The surface this binder covers on phosphoenolpyruvate--glycerone phosphotransferase from Entomoplasmatales is mostly helical, with hydrophobic side chains lying among acidic residues and short loops. The binder is a 72-residue miniprotein that sets two helices against it.

Target sequence: MVAVLVVSHSYPLAKAVVDFVSEMKINNFPFQFIGGIEDGQRYGTDPMLIQNKLTELLVDNDVLVLCDLGSSIMNTQVAINFLPPALQERVAIADSPFFEGTLVAVTSNHLTIDLATLKQEVENMSRIAKI

Starting binder sequence: ASYRENLEHALRVMPRQYKENTEELPKVIEEYLDADGEDAEELAERIAALITAIDMAITGYALVSAMYKRLQ

In silico complex, binder last:
């Protein structure tokens, strides 16, 4: 199973999405978030906080990251680049809408799925036809 | 739990969340209309959270329904 990390510039936004999606989580995999900086007291993202969280999760799991905004994506890419090269391949960022991608990631995650397949499922299925 | 079981679980949870939140929202709005100061601010935040949770359940149900239909 793949660890799922939510990265947002806003603590309340990340928490709202994670709390909602957590009610639909059956399988036991890490599902965590970083929201804001200074313990969530300020808006923003910090590549050092992201790198530390990635390093922790990578002990036992490959990691799929869901980001709220382009700056969160950019800082996550910076954090990935600071990892040892062997670990960089074990982290991916999903190109998806923030809420929809997180819901797909958690509901599609199961015992035998790998990082590449989960990322593809998130990116393919999070595009909702509204009409 | 399998992929199918994950989707079936989500399709049970989101309608329950929707029902609970749509029943709660008018009660909190009624309290808000009688409140002032910090109490009104707290209730306004709770109203916003309920609206967001209702919207997430609507969007999420449509999304997971489409995923589940693909298995059929």

Every verdict on binding here, like every structure, is computed rather than measured. Each variant is made from the working design, the best so far, and compared with it.

What happens when binder Asn6 goes to Lys in the first helix, with Leu63 to Val and Val64 to Phe in the second?

Prediction: The variant ranks far lower. Asn6 had hydrogen-bonded to the backbone of target Thr107 and Asn109, while Leu63 and Val64 covered target Val104 and Leu103. No reliable complex emerges, and no single substitution can be blamed.

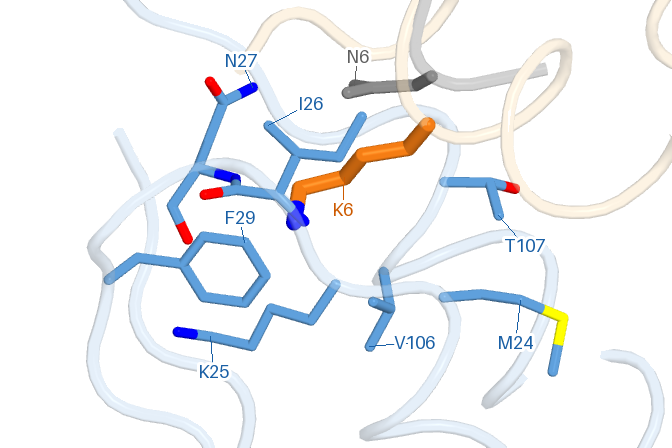
Asn6 to Lys, overlaid on the earlier pose near target Ile26 and Thr107, with the old side chain gray, the new orange and target residues blue. Dashes in these pictures mark polar contacts in a single prediction; the description keeps to bonds found in a majority of the models.

How does Leu63 to Asn fare alone?

Prediction: It ranks about level and is not kept. Leucine's packing against target Glu100, Val104 and Ile128 gives way to a hydrogen bond with the Met125 backbone, and binder Ala66 now meets Ile128. These gains may offset the loss.

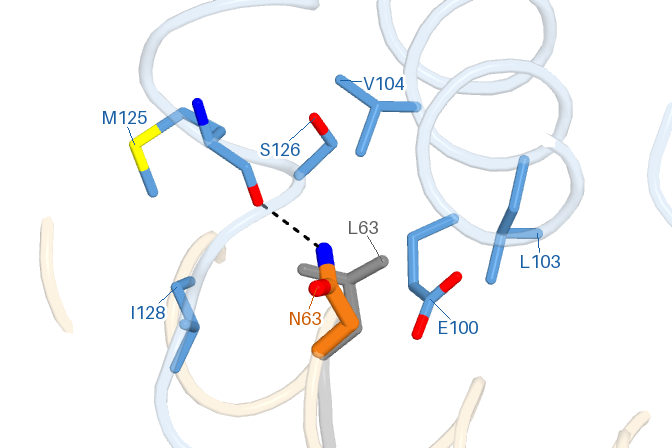
Leu63 to Asn among target Glu100, Val104, Met125 and Ile128.

What does Gly60 to Ser do in the binder's second helix?

Prediction: It is predicted to impair binding severely. Glycine only grazes target Phe99 and Leu103, and the serine variant cannot be placed with confidence. A hydroxyl may be unwelcome among these nonpolar groups.

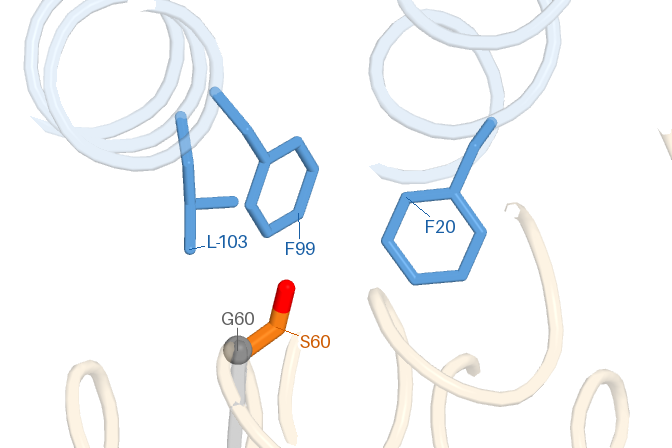
Gly60 to Ser beside target Phe20, Phe99 and Leu103.

What follows from His9 to Tyr in the binder's first helix?

Prediction: Expected binding is essentially unchanged, and histidine stays. Either ring rests on target Met24 and Ile26. Tyrosine gives up the hydrogen bond to the target's Glu23 backbone, which suggests that bond is dispensable.

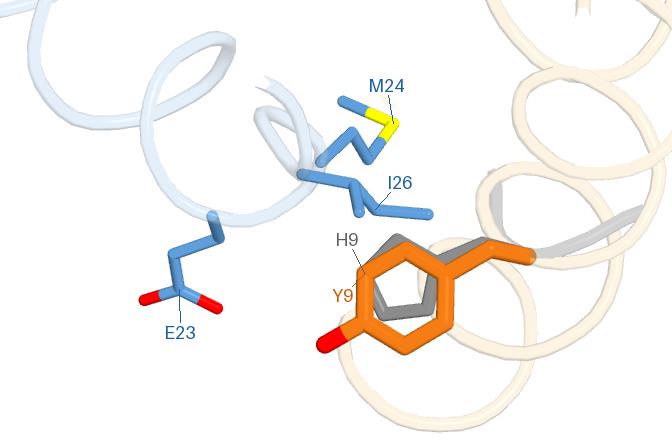
His9 to Tyr beside target Glu23, Met24 and Ile26.

Suppose that helix takes Glu5 to Val, His9 to Asp and Val13 to Asn together?

Prediction: This is expected to be a much weaker binder. Position 5 still only brushes target Ile26. Asp9 keeps Ile26 but loses target Met24 and the Glu23 backbone bond, while Asn13 keeps Met24 and bonds to that backbone itself. Poorer nonpolar cover of Met24 and added negative charge near Glu23 are plausible causes.

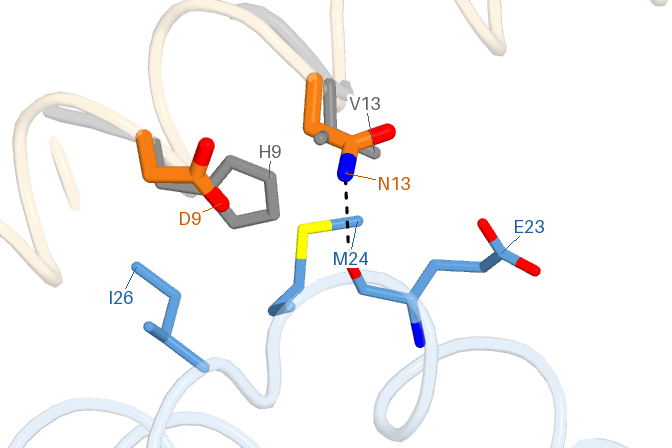
His9 to Asp and Val13 to Asn near target Glu23, Met24 and Ile26.

Where does Ala66 to Leu, in the binder's second helix, rank?

Prediction: It ranks lower. Alanine has no consistent contact with the target, and leucine merely skims target Ile128. The contacts do not explain the decline.

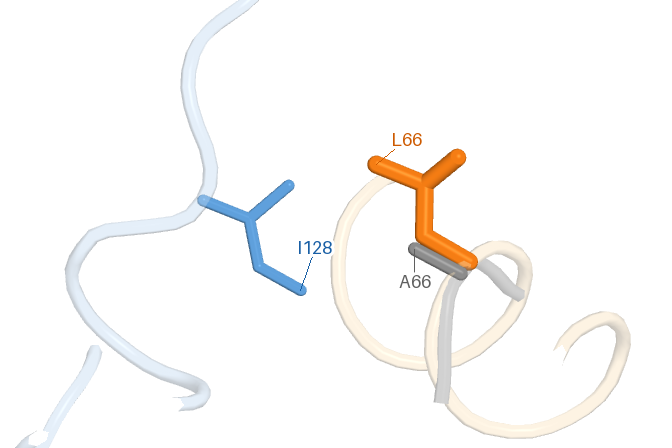
Ala66 to Leu near target Ile128.

What is the effect of Gly60 to Leu?

Prediction: The variant is predicted to bind more weakly. Leucine reaches target Phe99, Glu100 and Leu103, but binder Thr59 loses Phe99 and Glu100, and binder Asn6 loses its bond to target Asn109. New contacts at target Ala16 and Lys130 suggest that the added bulk shifts the binder.

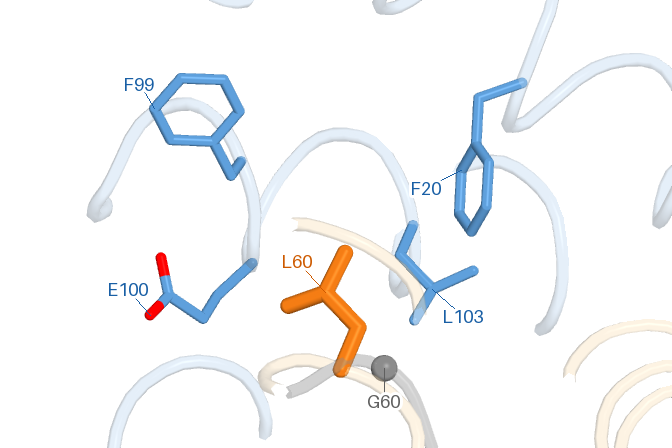
Gly60 to Leu among target Phe20, Phe99, Glu100 and Leu103.

How does the binder respond to Met56 to Glu, Thr59 to Ala and Leu63 to Asp in its second helix?

Prediction: It is far inferior by the score, with no dependable pose. Met56 had lain against target Val17, Phe20 and Phe99, and Thr59 and Leu63 had both touched target Glu100. Carboxylates probably suit this oily, acidic patch poorly, though the three effects cannot be separated.

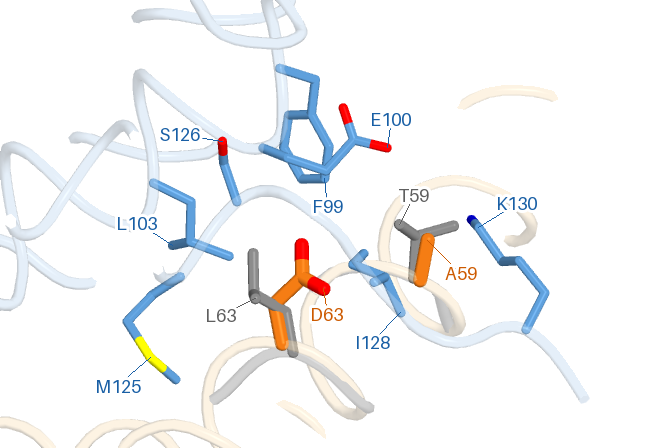
Leu63 to Asp and Thr59 to Ala, overlaid on the earlier pose near target Phe99, Glu100 and Ile128.

What comes of combining Asn6 to Tyr, Gln17 to Leu and Thr59 to Val?

Prediction: Together they are predicted to impair binding greatly. Tyr6 trades the backbone bonds at target Thr107 and Asn109 for others at Ile26 and Asn27. Leu17 keeps its packing but loses a hydrogen bond to target Glu23, and Val59 keeps threonine's partners. The rearrangement at position 6 is a possible cause, but it is not isolated.

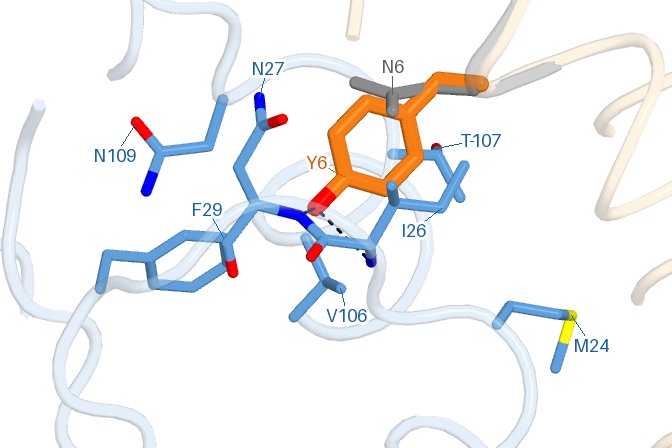
Asn6 to Tyr near target Ile26, Asn27, Thr107 and Asn109.

How does Ala53 to Trp, in the binder's second helix, compare?

Prediction: It is predicted to bind more tightly and becomes the working design. Alanine hardly reached target Phe20, whereas the indole spreads over Asp19, Phe20 and Glu23. The added packing apparently outweighs a lost salt bridge between binder Arg16 and target Glu23.

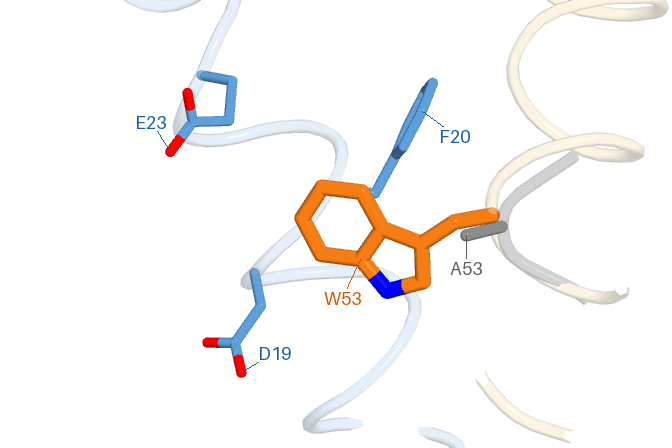
Ala53 to Trp beside target Asp19, Phe20 and Glu23.

With Trp53 in place, what does Gln17 to Leu do in the first helix?

Prediction: It is predicted to improve binding and is carried forward. Both side chains lie against target Phe20 and Glu23, but in this background glutamine already lacks its hydrogen bond to Glu23. Leucine likely offers the phenyl ring a better nonpolar partner. A substitution from a losing combination can thus help in another setting.

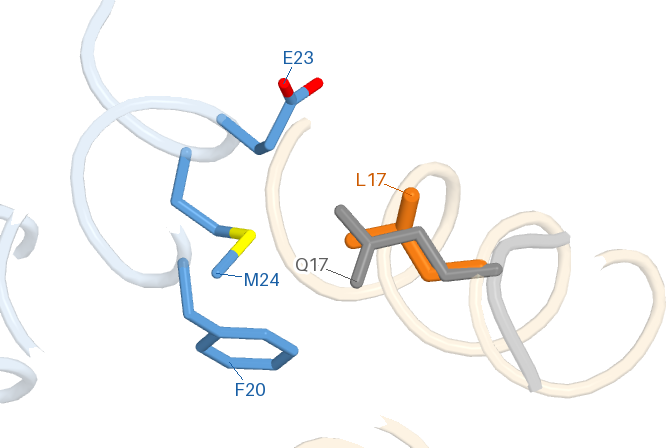
Gln17 to Leu beside target Phe20, Glu23 and Met24.

What if Asn6 to Ser, Ala10 to Tyr and Met67 to Val come together?

Prediction: The variant ranks far lower, and its placement is uncertain. Tyrosine may crowd target Met24, where alanine fitted. The shorter serine may miss asparagine's backbone partners, and valine may fall short of target Val104 and Met125.

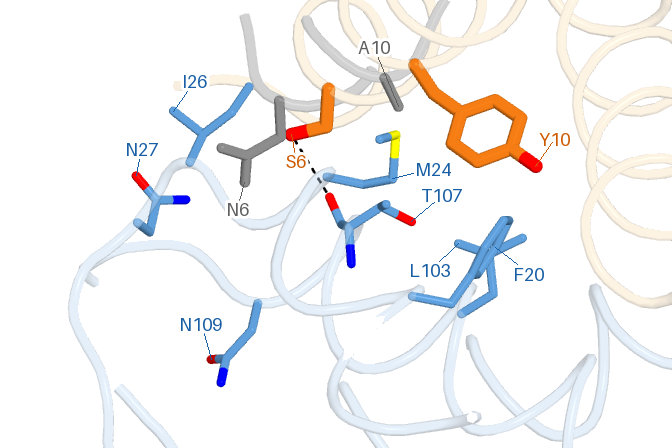
Asn6 to Ser and Ala10 to Tyr near target Met24, Thr107 and Asn109.

How does Gly60 to Ser behave alongside Trp53 and Leu17?

Prediction: Again a much weaker binder is expected. This time serine is modelled against target Phe20 and Leu103, while binder Met14 moves from Phe20 to Leu103 and binder His9 loses its backbone bond. Since leucine cost less in the earlier background, polarity probably matters here as well as size.

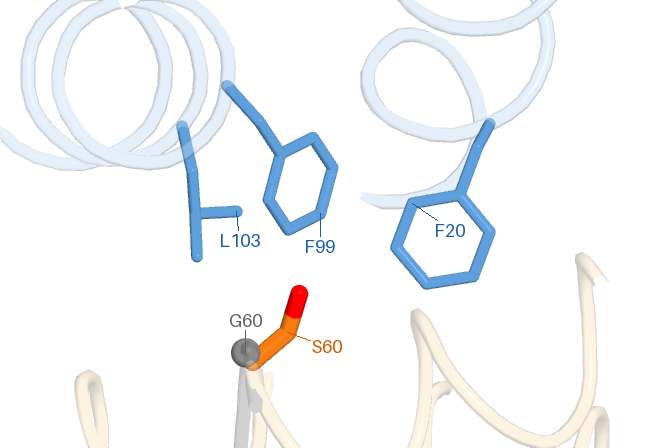
Gly60 to Ser among target Phe20, Phe99 and Leu103.

What results from Leu17 to Asp?

Prediction: The variant is predicted to bind far more weakly. Leucine's packing against target Phe20 and Glu23 disappears, and binder Val13 also loses Glu23. The new carboxylate sits close to that glutamate, so repulsion likely compounds the loss.

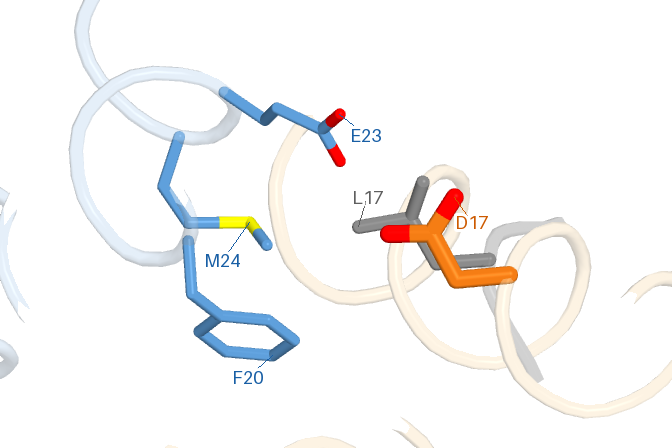
Leu17 to Asp near target Phe20, Glu23 and Met24.

Where do Asn6 to Asp, Ala57 to Met and Leu63 to Phe leave the binder?

Prediction: It ranks far lower, without a trustworthy pose. Aspartate lacks the amide with which asparagine can donate hydrogen bonds to the target backbone. The larger residues might also crowd target Phe20, which Ala57 touched, and the surface around Ile128. Any of these could contribute.

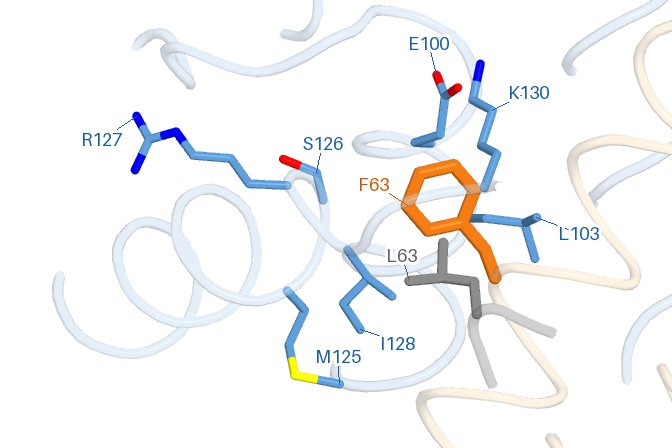
Leu63 to Phe near target Glu100, Met125 and Ile128.

What about Ala1 to Ser at the binder's N-terminus, with Ala62 to Glu and Leu63 to Ile?

Prediction: The variant is superior by the score, and all three substitutions are kept. Ser1 retains alanine's contact with target Ile26 and its backbone bond to Asn27. Glu62 newly grazes target Ile128, and Ile63 holds Glu100 and Ile128 but not Val104. These contacts neither explain the gain nor single out its source.

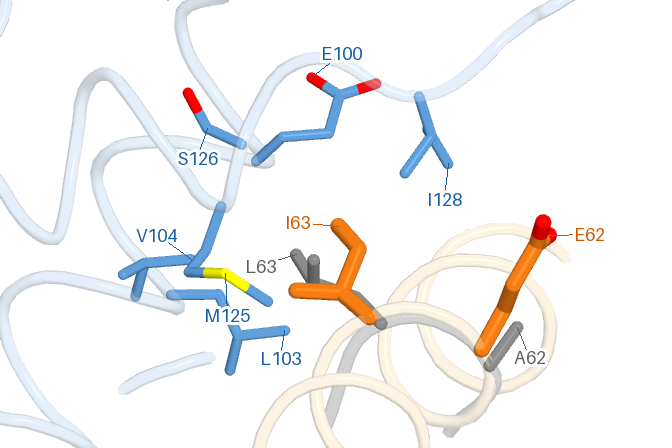
Leu63 to Ile and Ala62 to Glu near target Glu100, Val104 and Ile128.

How does Glu5 to Asp fare in the binder's first helix?

Prediction: It ranks about the same and is not adopted. Either acid only skims target Ile26, consistent with a peripheral position. Binder Leu7 gains contact with target Thr107, to no evident benefit.

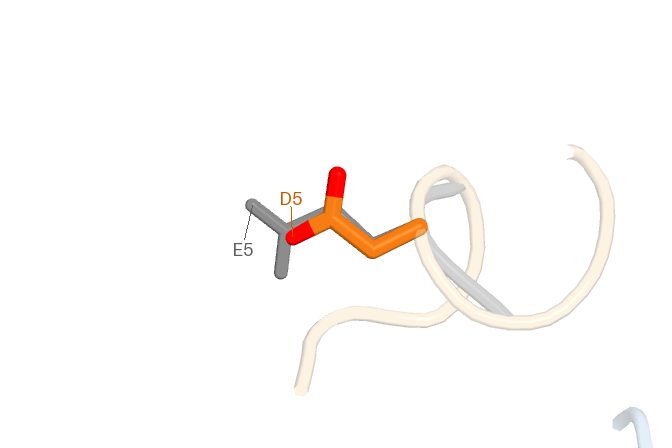
Glu5 to Asp, with no target residue close enough to be drawn.

The best design overall carries Ala1 to Ser, Gln17 to Leu, Ala53 to Trp, Ala62 to Glu and Leu63 to Ile. It ranks far higher than the start, and its interface is predicted with confidence.

Final binder sequence: SSYRENLEHALRVMPRLYKENTEELPKVIEEYLDADGEDAEELAERIAALITWIDMAITGYEIVSAMYKRLQ

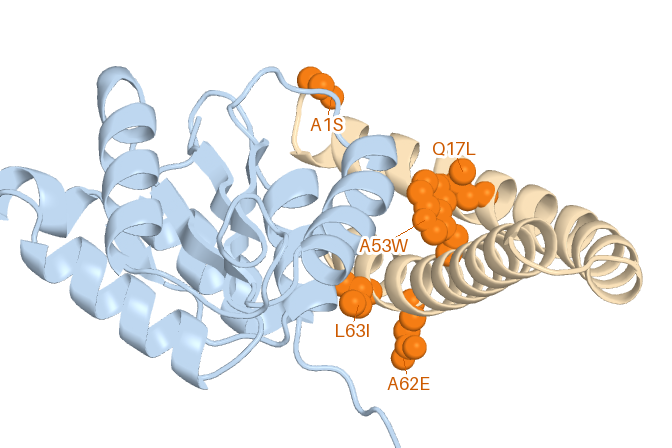
The final complex, with the target pale blue, the binder pale orange and side chains that differ from the start as orange spheres.

The predictions favor a binder that surrounds target Phe20 and Met24 with nonpolar side chains. The clearest evidence supports a large aromatic at binder position 53 and leucine at 17, with Ala10, Val13, Met14, Met56 and Ala57 completing the cover. Position 9 accepts histidine or tyrosine. Binder Thr59, Ile63, Val64 and Met67 extend the interface across target Phe99, Leu103, Val104 and Ile128, although position 63 also tolerates asparagine.

Polar contacts come from binder Tyr3 and Arg70, which engage target Glu121, and from Asn6, whose amide bonds to the target backbone. Every variant replacing Asn6 ranks far lower, though each carries other substitutions too. The predictions favor keeping glycine at 60 and alanine at 66, and avoiding negative charge at 17, beside target Glu23. Less certainly, they disfavor acids at 9, 56 and 63 and added bulk at 10, 57 and 64.